The target is a bacterial O-methyltransferase.

Target sequence: MQKEFLQNDKNITTYALNTFKPEDNILKEIRERAKKLDIPGIHVSDMDGKHLEILISMAKAEKVVEVGTLAGYSGICIARGMRNKGVLHTIEIEQKHFEAAAQSFKNAKVDHLVKQHLGSALSVLAELEKEAPFDAIFIDADKVSYPDYLTWAEKNIKIGGVIIADNTFAWGHINDSHFETLELEKQVKSIREFNYRIANNSQFIATILPTGEGLTVGVRVS

Starting binder sequence: MEKKELTEAEYSRQLKELAKQSDDKRDFSERIEALAIELGYTTRADRRAFSHQILSALYKYLGAR

Co-folded model of the target and the binder:
């Protein structure tokens, strides 16, 4: 039977959510607190949070980087996958988001695993390079810089380590041939470059998982 | 219904409000789709054109990060 790469049947989604229950009350409260603080509700979904926890656990990752903390939702999911070992370096440029995430990590009792960095992601990554290699990186910040984040990850992720990037369907525009604005074109082409490079780098086994946002995953094998 | 075209400033304001109301990226996308329909972008082609326009404003909102 031929199956579509993407499924969009809400009945299947309901079954998965009811069966696996990926979001607990701690995670729900992160979303609620973010709303009260006027932080954008652009967190990963409940299932994608669980995907991150599982991927980190499978990689046995103890030294992890997150680019884009926001309110800390994905950072908590990642930290939970680390099995109470190691360090998550999470990078956020906005002071308000940085402070909200600090409280989120405390509320989730993962703050002992988390080192927060306030600043430009490329500047912080340059500093973190001296602590390489890393076990995993999760990329979920400015899309124009995705190729630069990949360049960093290609150098600094160990053999057996994992690269994970969100929004890699470019909000549904990943395969468009025409763009109304230069801004959209720049973002989509940056994500395309990211996907193309990791798919064609023989040091990696890579795919894009058919989540709603597109989740590119690469494992370094050489 | 005739499509209502917003200015870039109006799109940016609507986007910020929708993002603040949203639970996650999926909910945000659904709210953007609902806005498109409310503004008269009701065919698949219209919604795709709307998505192009609103994503330009999204870049300015999110790209400041």
């Amino acid at each position: 039977m031929q199956k579509e790469f993407l499924q969009n049947d809400k009945n299947i989604t309901t079954y998965a959510l009811n069966t696996f229950k990926p979001e607990d009350n701690i995670l729900k409260e992160i979303r609620e607190r973010a709303k009260k603080l006027d932080i954008p509700g652009i967190h990963v979904s409940d299932m994608d949070g669980k995907h991150l926890e599982i991927l980190i656990s499978m990689a046995k990752a103890e030294k992890v980087v997150e680019v884009g903390t926001l309110a800390g939702y994905s950072g908590i999911c990642i930290a939970r996958g680390m099995r109470n070992k190691g360090v998550l370096h999470t990078i956020e440029i906005e002071q308000k988001h940085f402070e909200a995430a600090a409280q989120s990590f405390k509320n989730a009792k993962v703050d002992h695993l988390v080192k927060q960095h306030l600043g430009s992601a490329l500047s912080v990554l340059a500093e973190l390079e001296k602590e390489a290699p890393f076990d995993a990186i999760f990329i979920d910040a400015d899309k124009v810089s995705y190729p630069d984040y990949l360049t960093w990850a290609e150098k600094n992720i160990k053999i057996g380590g994992v690269i994970i990037a969100d929004n890699t369907f470019a909000w549904g525009h990943i395969n468009d041939s025409h763009f109304e604005t230069l801004e959209l074109e720049k973002q989509v082409k940056s994500i395309r470059e990211f996907n193309y490079r990791i798919a064609n780098n023989s040091q990696f086994i890579a795919t894009i998982l058919p989540t709603g946002e597109g989740l590119t995953v690469g494992v370094r094998v050489s | 219904m005739e499509k209502k075209e917003l200015t870039e400033a109006e799109y940016s304001r609507q986007l910020k409000e929708l993002a603040k109301q949203s639970d996650d990226k999926r909910d945000f996308s659904e709210r953007i789709e609902a806005l498109a329909i409310e503004l008269g972008y009701t065919t698949r082609a219209d919604r795709r054109a709307f998505s192009h326009q609103i994503l330009s404003a999204l870049y300015k909102y999110l790209g400041a990060r």

None of these binders has been made or assayed, and every structure and effect on binding described here is computed.

## Variant 1

Lys25Glu/Arg48Tyr/Leu62Asp sharply decreases predicted affinity relative to the starting design, and the variant has no reliable modelled pose. Originally, Lys25 in binder helix 2 forms salt bridges with target Asp140 and Asp166, while in helix 3 Arg48 pairs with target Asp176 and Leu62 rests against target Ile42. The edits remove positive charges facing acids and put a carboxylate at a hydrophobic contact, so any could be responsible.

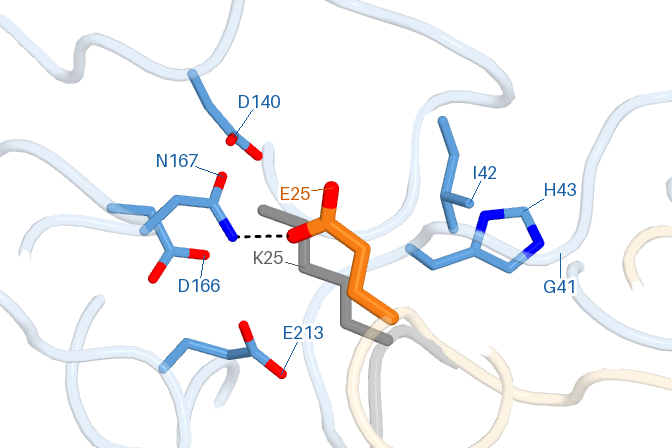
Lys25Glu near target His43, Asp140, Asp166 and Asn167, with the old side chain gray, the new one orange and target residues blue. Here and below, any dashes link polar atoms that lie close in one sampled model; the text follows the consensus of the predictions, so the two can differ.

## Variant 2

Phe28Asp/Leu55Met/Leu62Asn is predicted to impair binding severely, again leaving the binder's placement uncertain. In the starting design, binder Phe28 (helix 2) and Leu62 both cover target Ile42, and binder Leu55 (helix 3) lies against target Trp171, His173 and Leu184. Making both partners of that isoleucine polar is plausibly costly, though the methionine's share is unknown.

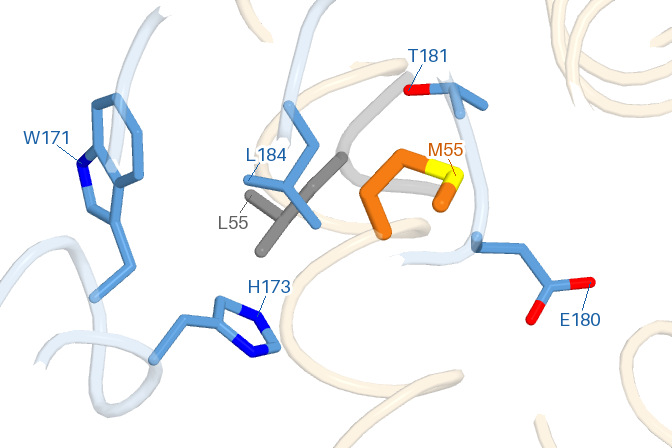
Leu55Met with target Trp171, His173 and Leu184.

## Variant 3

With Asp24Trp/Arg48Asn/Leu55Val, the modelled interface deteriorates greatly and no dependable pose emerges. Asp24, in the binder loop before helix 2, ordinarily shares a backbone hydrogen bond with target Gly41, and tryptophan may crowd that approach. Asparagine cannot reproduce the binder arginine's salt bridge to target Asp176, and valine has less reach than leucine.

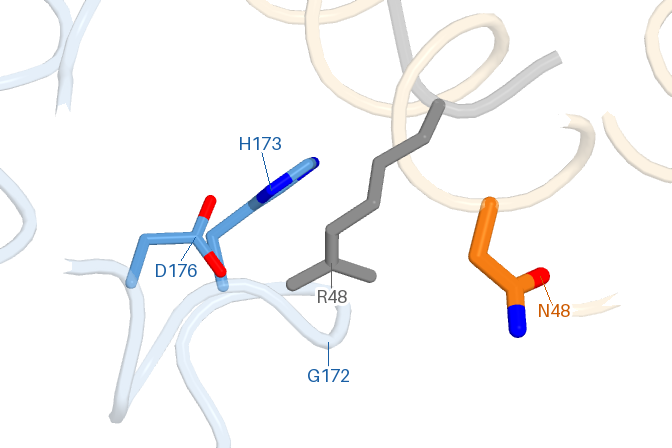
Arg48Asn, laid onto the earlier design's pose, with target Gly172, His173 and Asp176.

## Variant 4

Ser22Arg/Leu55Ile is computed to be highly unfavorable, and its binding geometry is unresolved. Binder Ser22 sits in the loop against target Gly41, where arginine may be too bulky. Isoleucine keeps binder position 55 hydrophobic but branches closer to the backbone, which could fit target Trp171 and Leu184 less well. The starting design remains the running best.

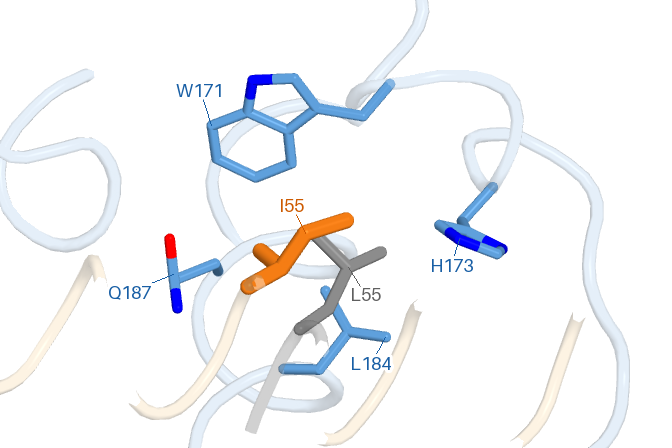
Leu55Ile with target Trp171, His173, Leu184 and Gln187.

## Variant 5

Predicted affinity increases with Phe28Met, which becomes the running best. This binder side chain trades target Ile42 for Trp171, perhaps because flexible methionine settles readily against the indole ring. Binder Lys25 also reaches that tryptophan, binder Asp24 gains a salt bridge to target Arg31, and binder Ala49 meets target Glu180. Some packing is lost, including binder Leu55 against target Leu184, so the benefit may come from the rearrangement as a whole.

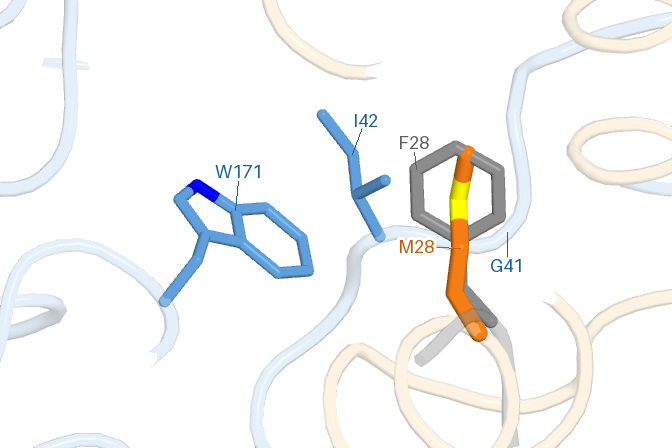
Phe28Met with target Gly41, Ile42 and Trp171.

## Variant 6

Lys20Gln/Leu55Ala/Tyr59Arg makes the modelled interface deteriorate sharply. Binder position 20, in helix 1, only grazes target Lys35 and Asp38 with either residue. In helix 3, alanine gives up the leucine's contact with target Trp171. Arg59 lies against that tryptophan but loses the tyrosine's hydrogen bond to it and its contacts with target Lys143 and Gln187. The binder loop also loses contacts with target Gly41, so there are several possible causes.

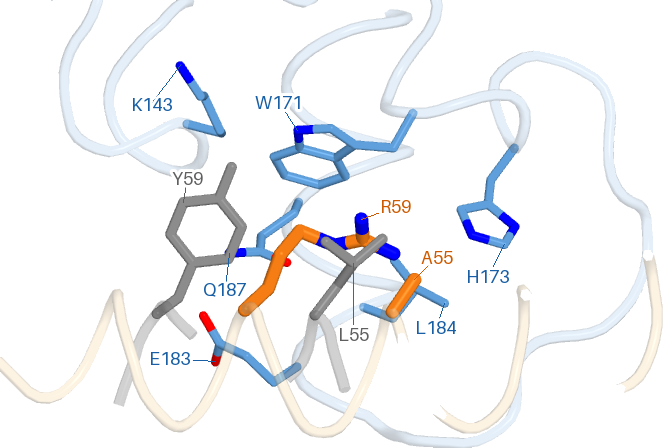
Tyr59Arg and Leu55Ala with target Lys143, Trp171, His173 and Gln187.

## Variant 7

Lys20Asn alone is predicted to impair binding greatly. Like lysine, the asparagine hardly engages target Lys35 or Asp38, so its own contacts do not explain this. The changes are further along the binder and match those in variant 6: Ser22 leaves target Gly41, and Asp24 loses its backbone hydrogen bond to that glycine and comes close to the like-charged target Asp46. Position 20 may influence how the loop sits.

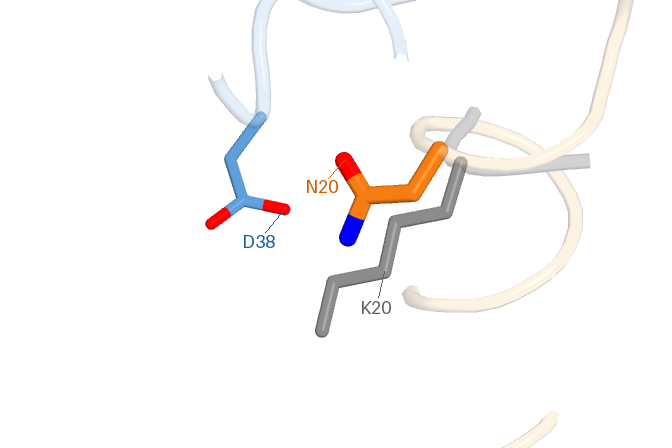
Lys20Asn with target Asp38.

## Variant 8

The modelled interface improves with Lys20Arg/Met28Phe/Gln53Arg, and all three edits are carried forward. In binder helix 3, Gln53 was only loosely near target Glu180, whereas arginine forms a salt bridge with it. The restored binder Phe28 now spans target Ile42 and Trp171. Binder Arg20 stays peripheral, and binder Asp24 loses its salt bridge to target Arg31. The new ion pair and broader hydrophobic contact are both plausible contributors, but neither is isolated.

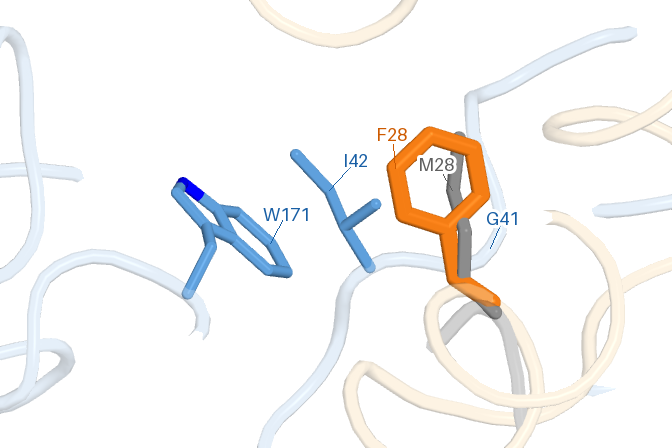
Met28Phe with target Gly41, Ile42 and Trp171.

## Variant 9

Lys25Gln decreases predicted affinity. The binder's glutamine keeps the backbone hydrogen bond to target His43 and hydrogen-bonds to target Asp166 and Asn167, but the salt bridges to Asp140 and Asp166 disappear. Relief from the nearby positive charge of target Lys143 apparently does not compensate, which suggests that this acidic site prefers a cation to a neutral donor.

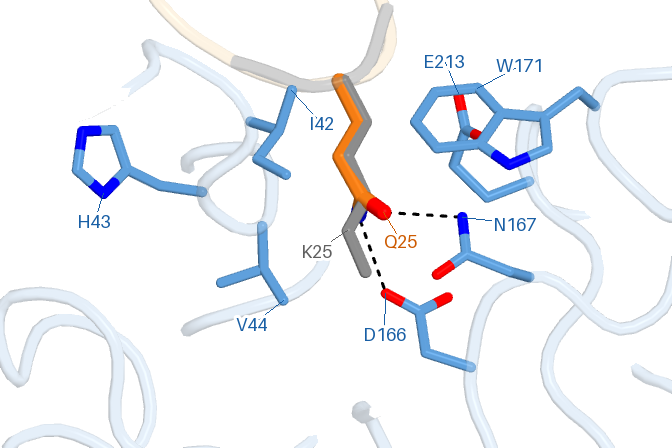
Lys25Gln with target His43, Asp166, Asn167 and Trp171.

## Variant 10

Arg20His leaves predicted affinity essentially unchanged, and the running best keeps arginine. Both binder side chains merely brush target Lys35 and Asp38. Since histidine is usually mostly neutral, a full positive charge seems unnecessary here, at least in this background, and lost charge is a doubtful explanation for the asparagine result.

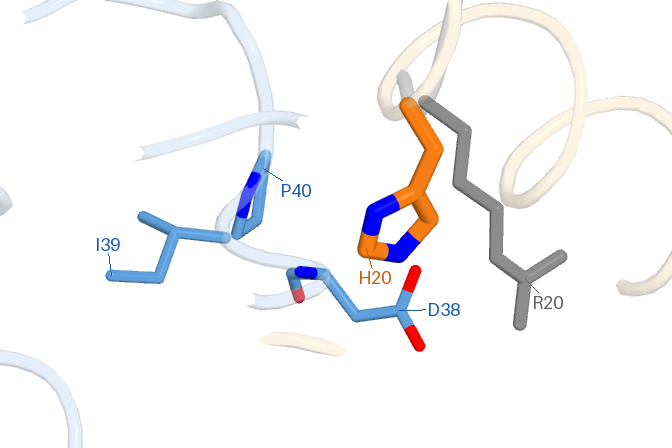
Arg20His with target Asp38, Ile39 and Pro40.

## Variant 11

A large drop in predicted affinity follows Lys25Val. The binder retains its backbone hydrogen bond to target His43 and its contacts with target Ile42, Trp171 and Glu213, but valine offers nothing to Asp140, Asp166 or Asn167. A new hydrogen bond from binder Ser29 to target Glu213 does not make up for it. Valine fares worse than glutamine, probably because it lacks polar contacts as well as charge.

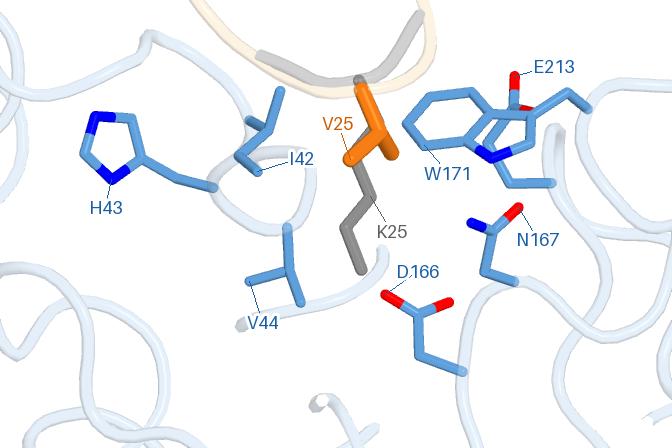
Lys25Val with target Ile42, His43, Asp166 and Asn167.

## Variant 12

Ser56Ala is computed to be about neutral and is not carried forward. In binder helix 3, alanine still touches target Thr181 but loses the serine's hydrogen bond. That bond may be worth little, or alanine's preference for helices may offset its loss.

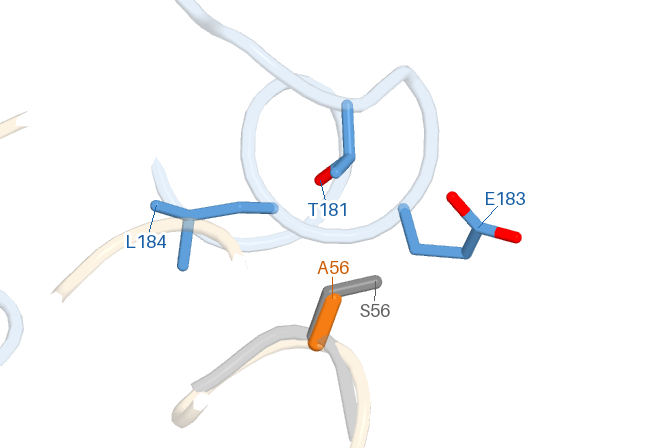
Ser56Ala with target Thr181, Glu183 and Leu184.

## Variant 13

Leu15Val/Tyr59Lys is predicted to improve binding and becomes the running best. Binder Tyr59 lay against target Gln187, while lysine forms salt bridges with target Asp142 and Glu183. Binder Leu62 also picks up target Pro40. Position 15, in binder helix 1, has no persistent target contact before or after. The lysine's charge pairing is the likelier explanation, although an indirect effect of valine cannot be excluded.

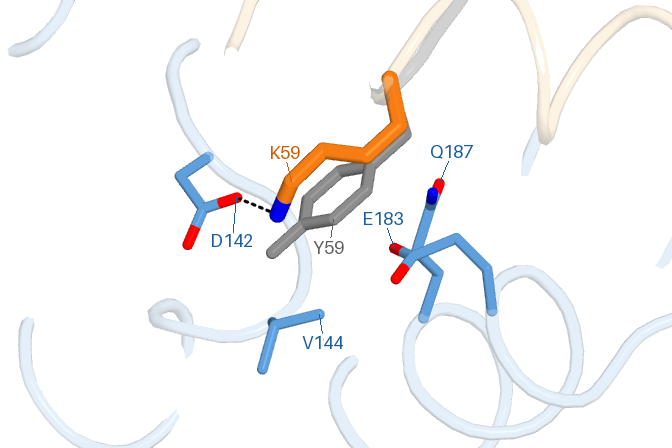
Tyr59Lys with target Asp142, Val144, Glu183 and Gln187.

## Variant 14

Glu30Asp/His52Asn/Arg53Trp is computed to be strongly unfavorable. His52, in binder helix 3, hydrogen-bonds to target His173, Asp176 and the Glu180 backbone; asparagine loses this network and only touches Glu180 and Leu184. Binder Arg53, by now simply resting against target Glu180, gives way to a tryptophan that also reaches Thr181. Binder position 30 stays off the interface, while binder Lys25 and Phe28 lose target Trp171. Losing the histidine's network is the leading suspect, though it is not tested alone.

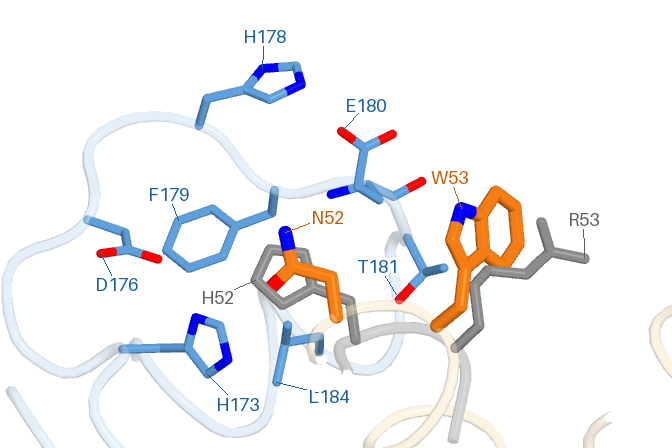
His52Asn and Arg53Trp with target His173, Asp176, Glu180 and Thr181.

## Variant 15

With Lys25Arg/Ser51Asn, predicted affinity decreases. The binder's arginine keeps the salt bridges to target Asp140 and Asp166 and adds one to Glu213, but loses the hydrogen bond to Asn167. In binder helix 3, Asn51 touches target His173 without the serine's hydrogen bond, and Leu58 gains contact with target Trp171. Either the guanidinium fits less well or the serine's bond matters; the added ion pair does not secure a gain.

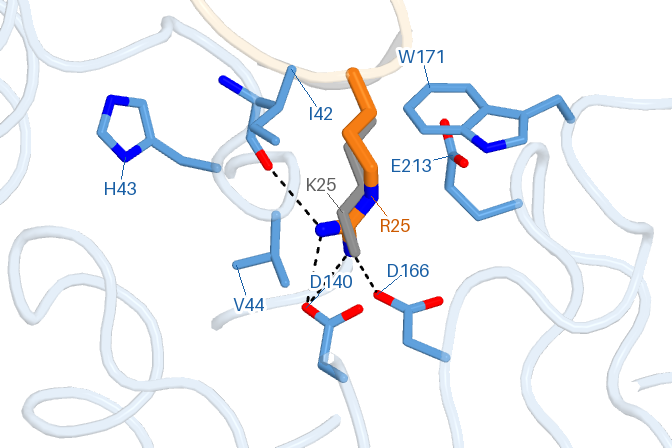
Lys25Arg with target Ile42, Asp140, Asp166 and Glu213.

## What this target wants

The overall best is variant 13, which differs from the start by Leu15Val/Lys20Arg/Gln53Arg/Tyr59Lys. Its predicted binding is far better, and its interface is modelled with confidence.

Final binder sequence: MEKKELTEAEYSRQVKELARQSDDKRDFSERIEALAIELGYTTRADRRAFSHRILSALKKYLGAR

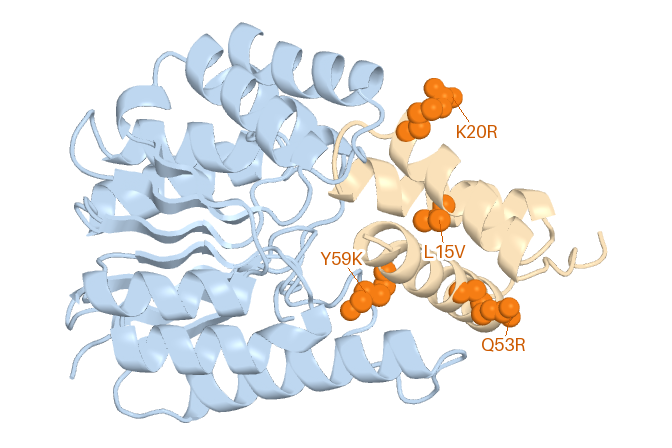
The final complex, with the target pale blue, the binder pale orange and side chains that differ from the start as orange spheres.

The predictions favor a binder that brings positive charge to the target's acidic surface. The clearest case is binder Lys25, facing target Asp140, Asp166 and Asn167, where glutamine and especially valine do worse. Binder Lys59 near target Asp142 and Glu183, Arg48 near Asp176 and Arg53 near Glu180 fit the same pattern, although their evidence comes from combined edits.

Around these charges, the models favor hydrophobic cover for target Ile42 and Trp171, supplied by phenylalanine or methionine at binder position 28 and leucines at 55 and 62. Every variant that replaces either leucine fares much worse, though always alongside other edits. Binder His52 and Ser51 appear worth keeping for their hydrogen bonds to target His173, whereas binder position 56 accepts serine or alanine.

The predictions argue against neutral or acidic residues at binder position 25 and, less directly, against polar residues facing target Ile42 or bulky ones in the loop beside target Gly41. Even a peripheral site needs care: at binder position 20, arginine and histidine are computed to be comparable, but asparagine comes with a displaced loop and much weaker predicted binding.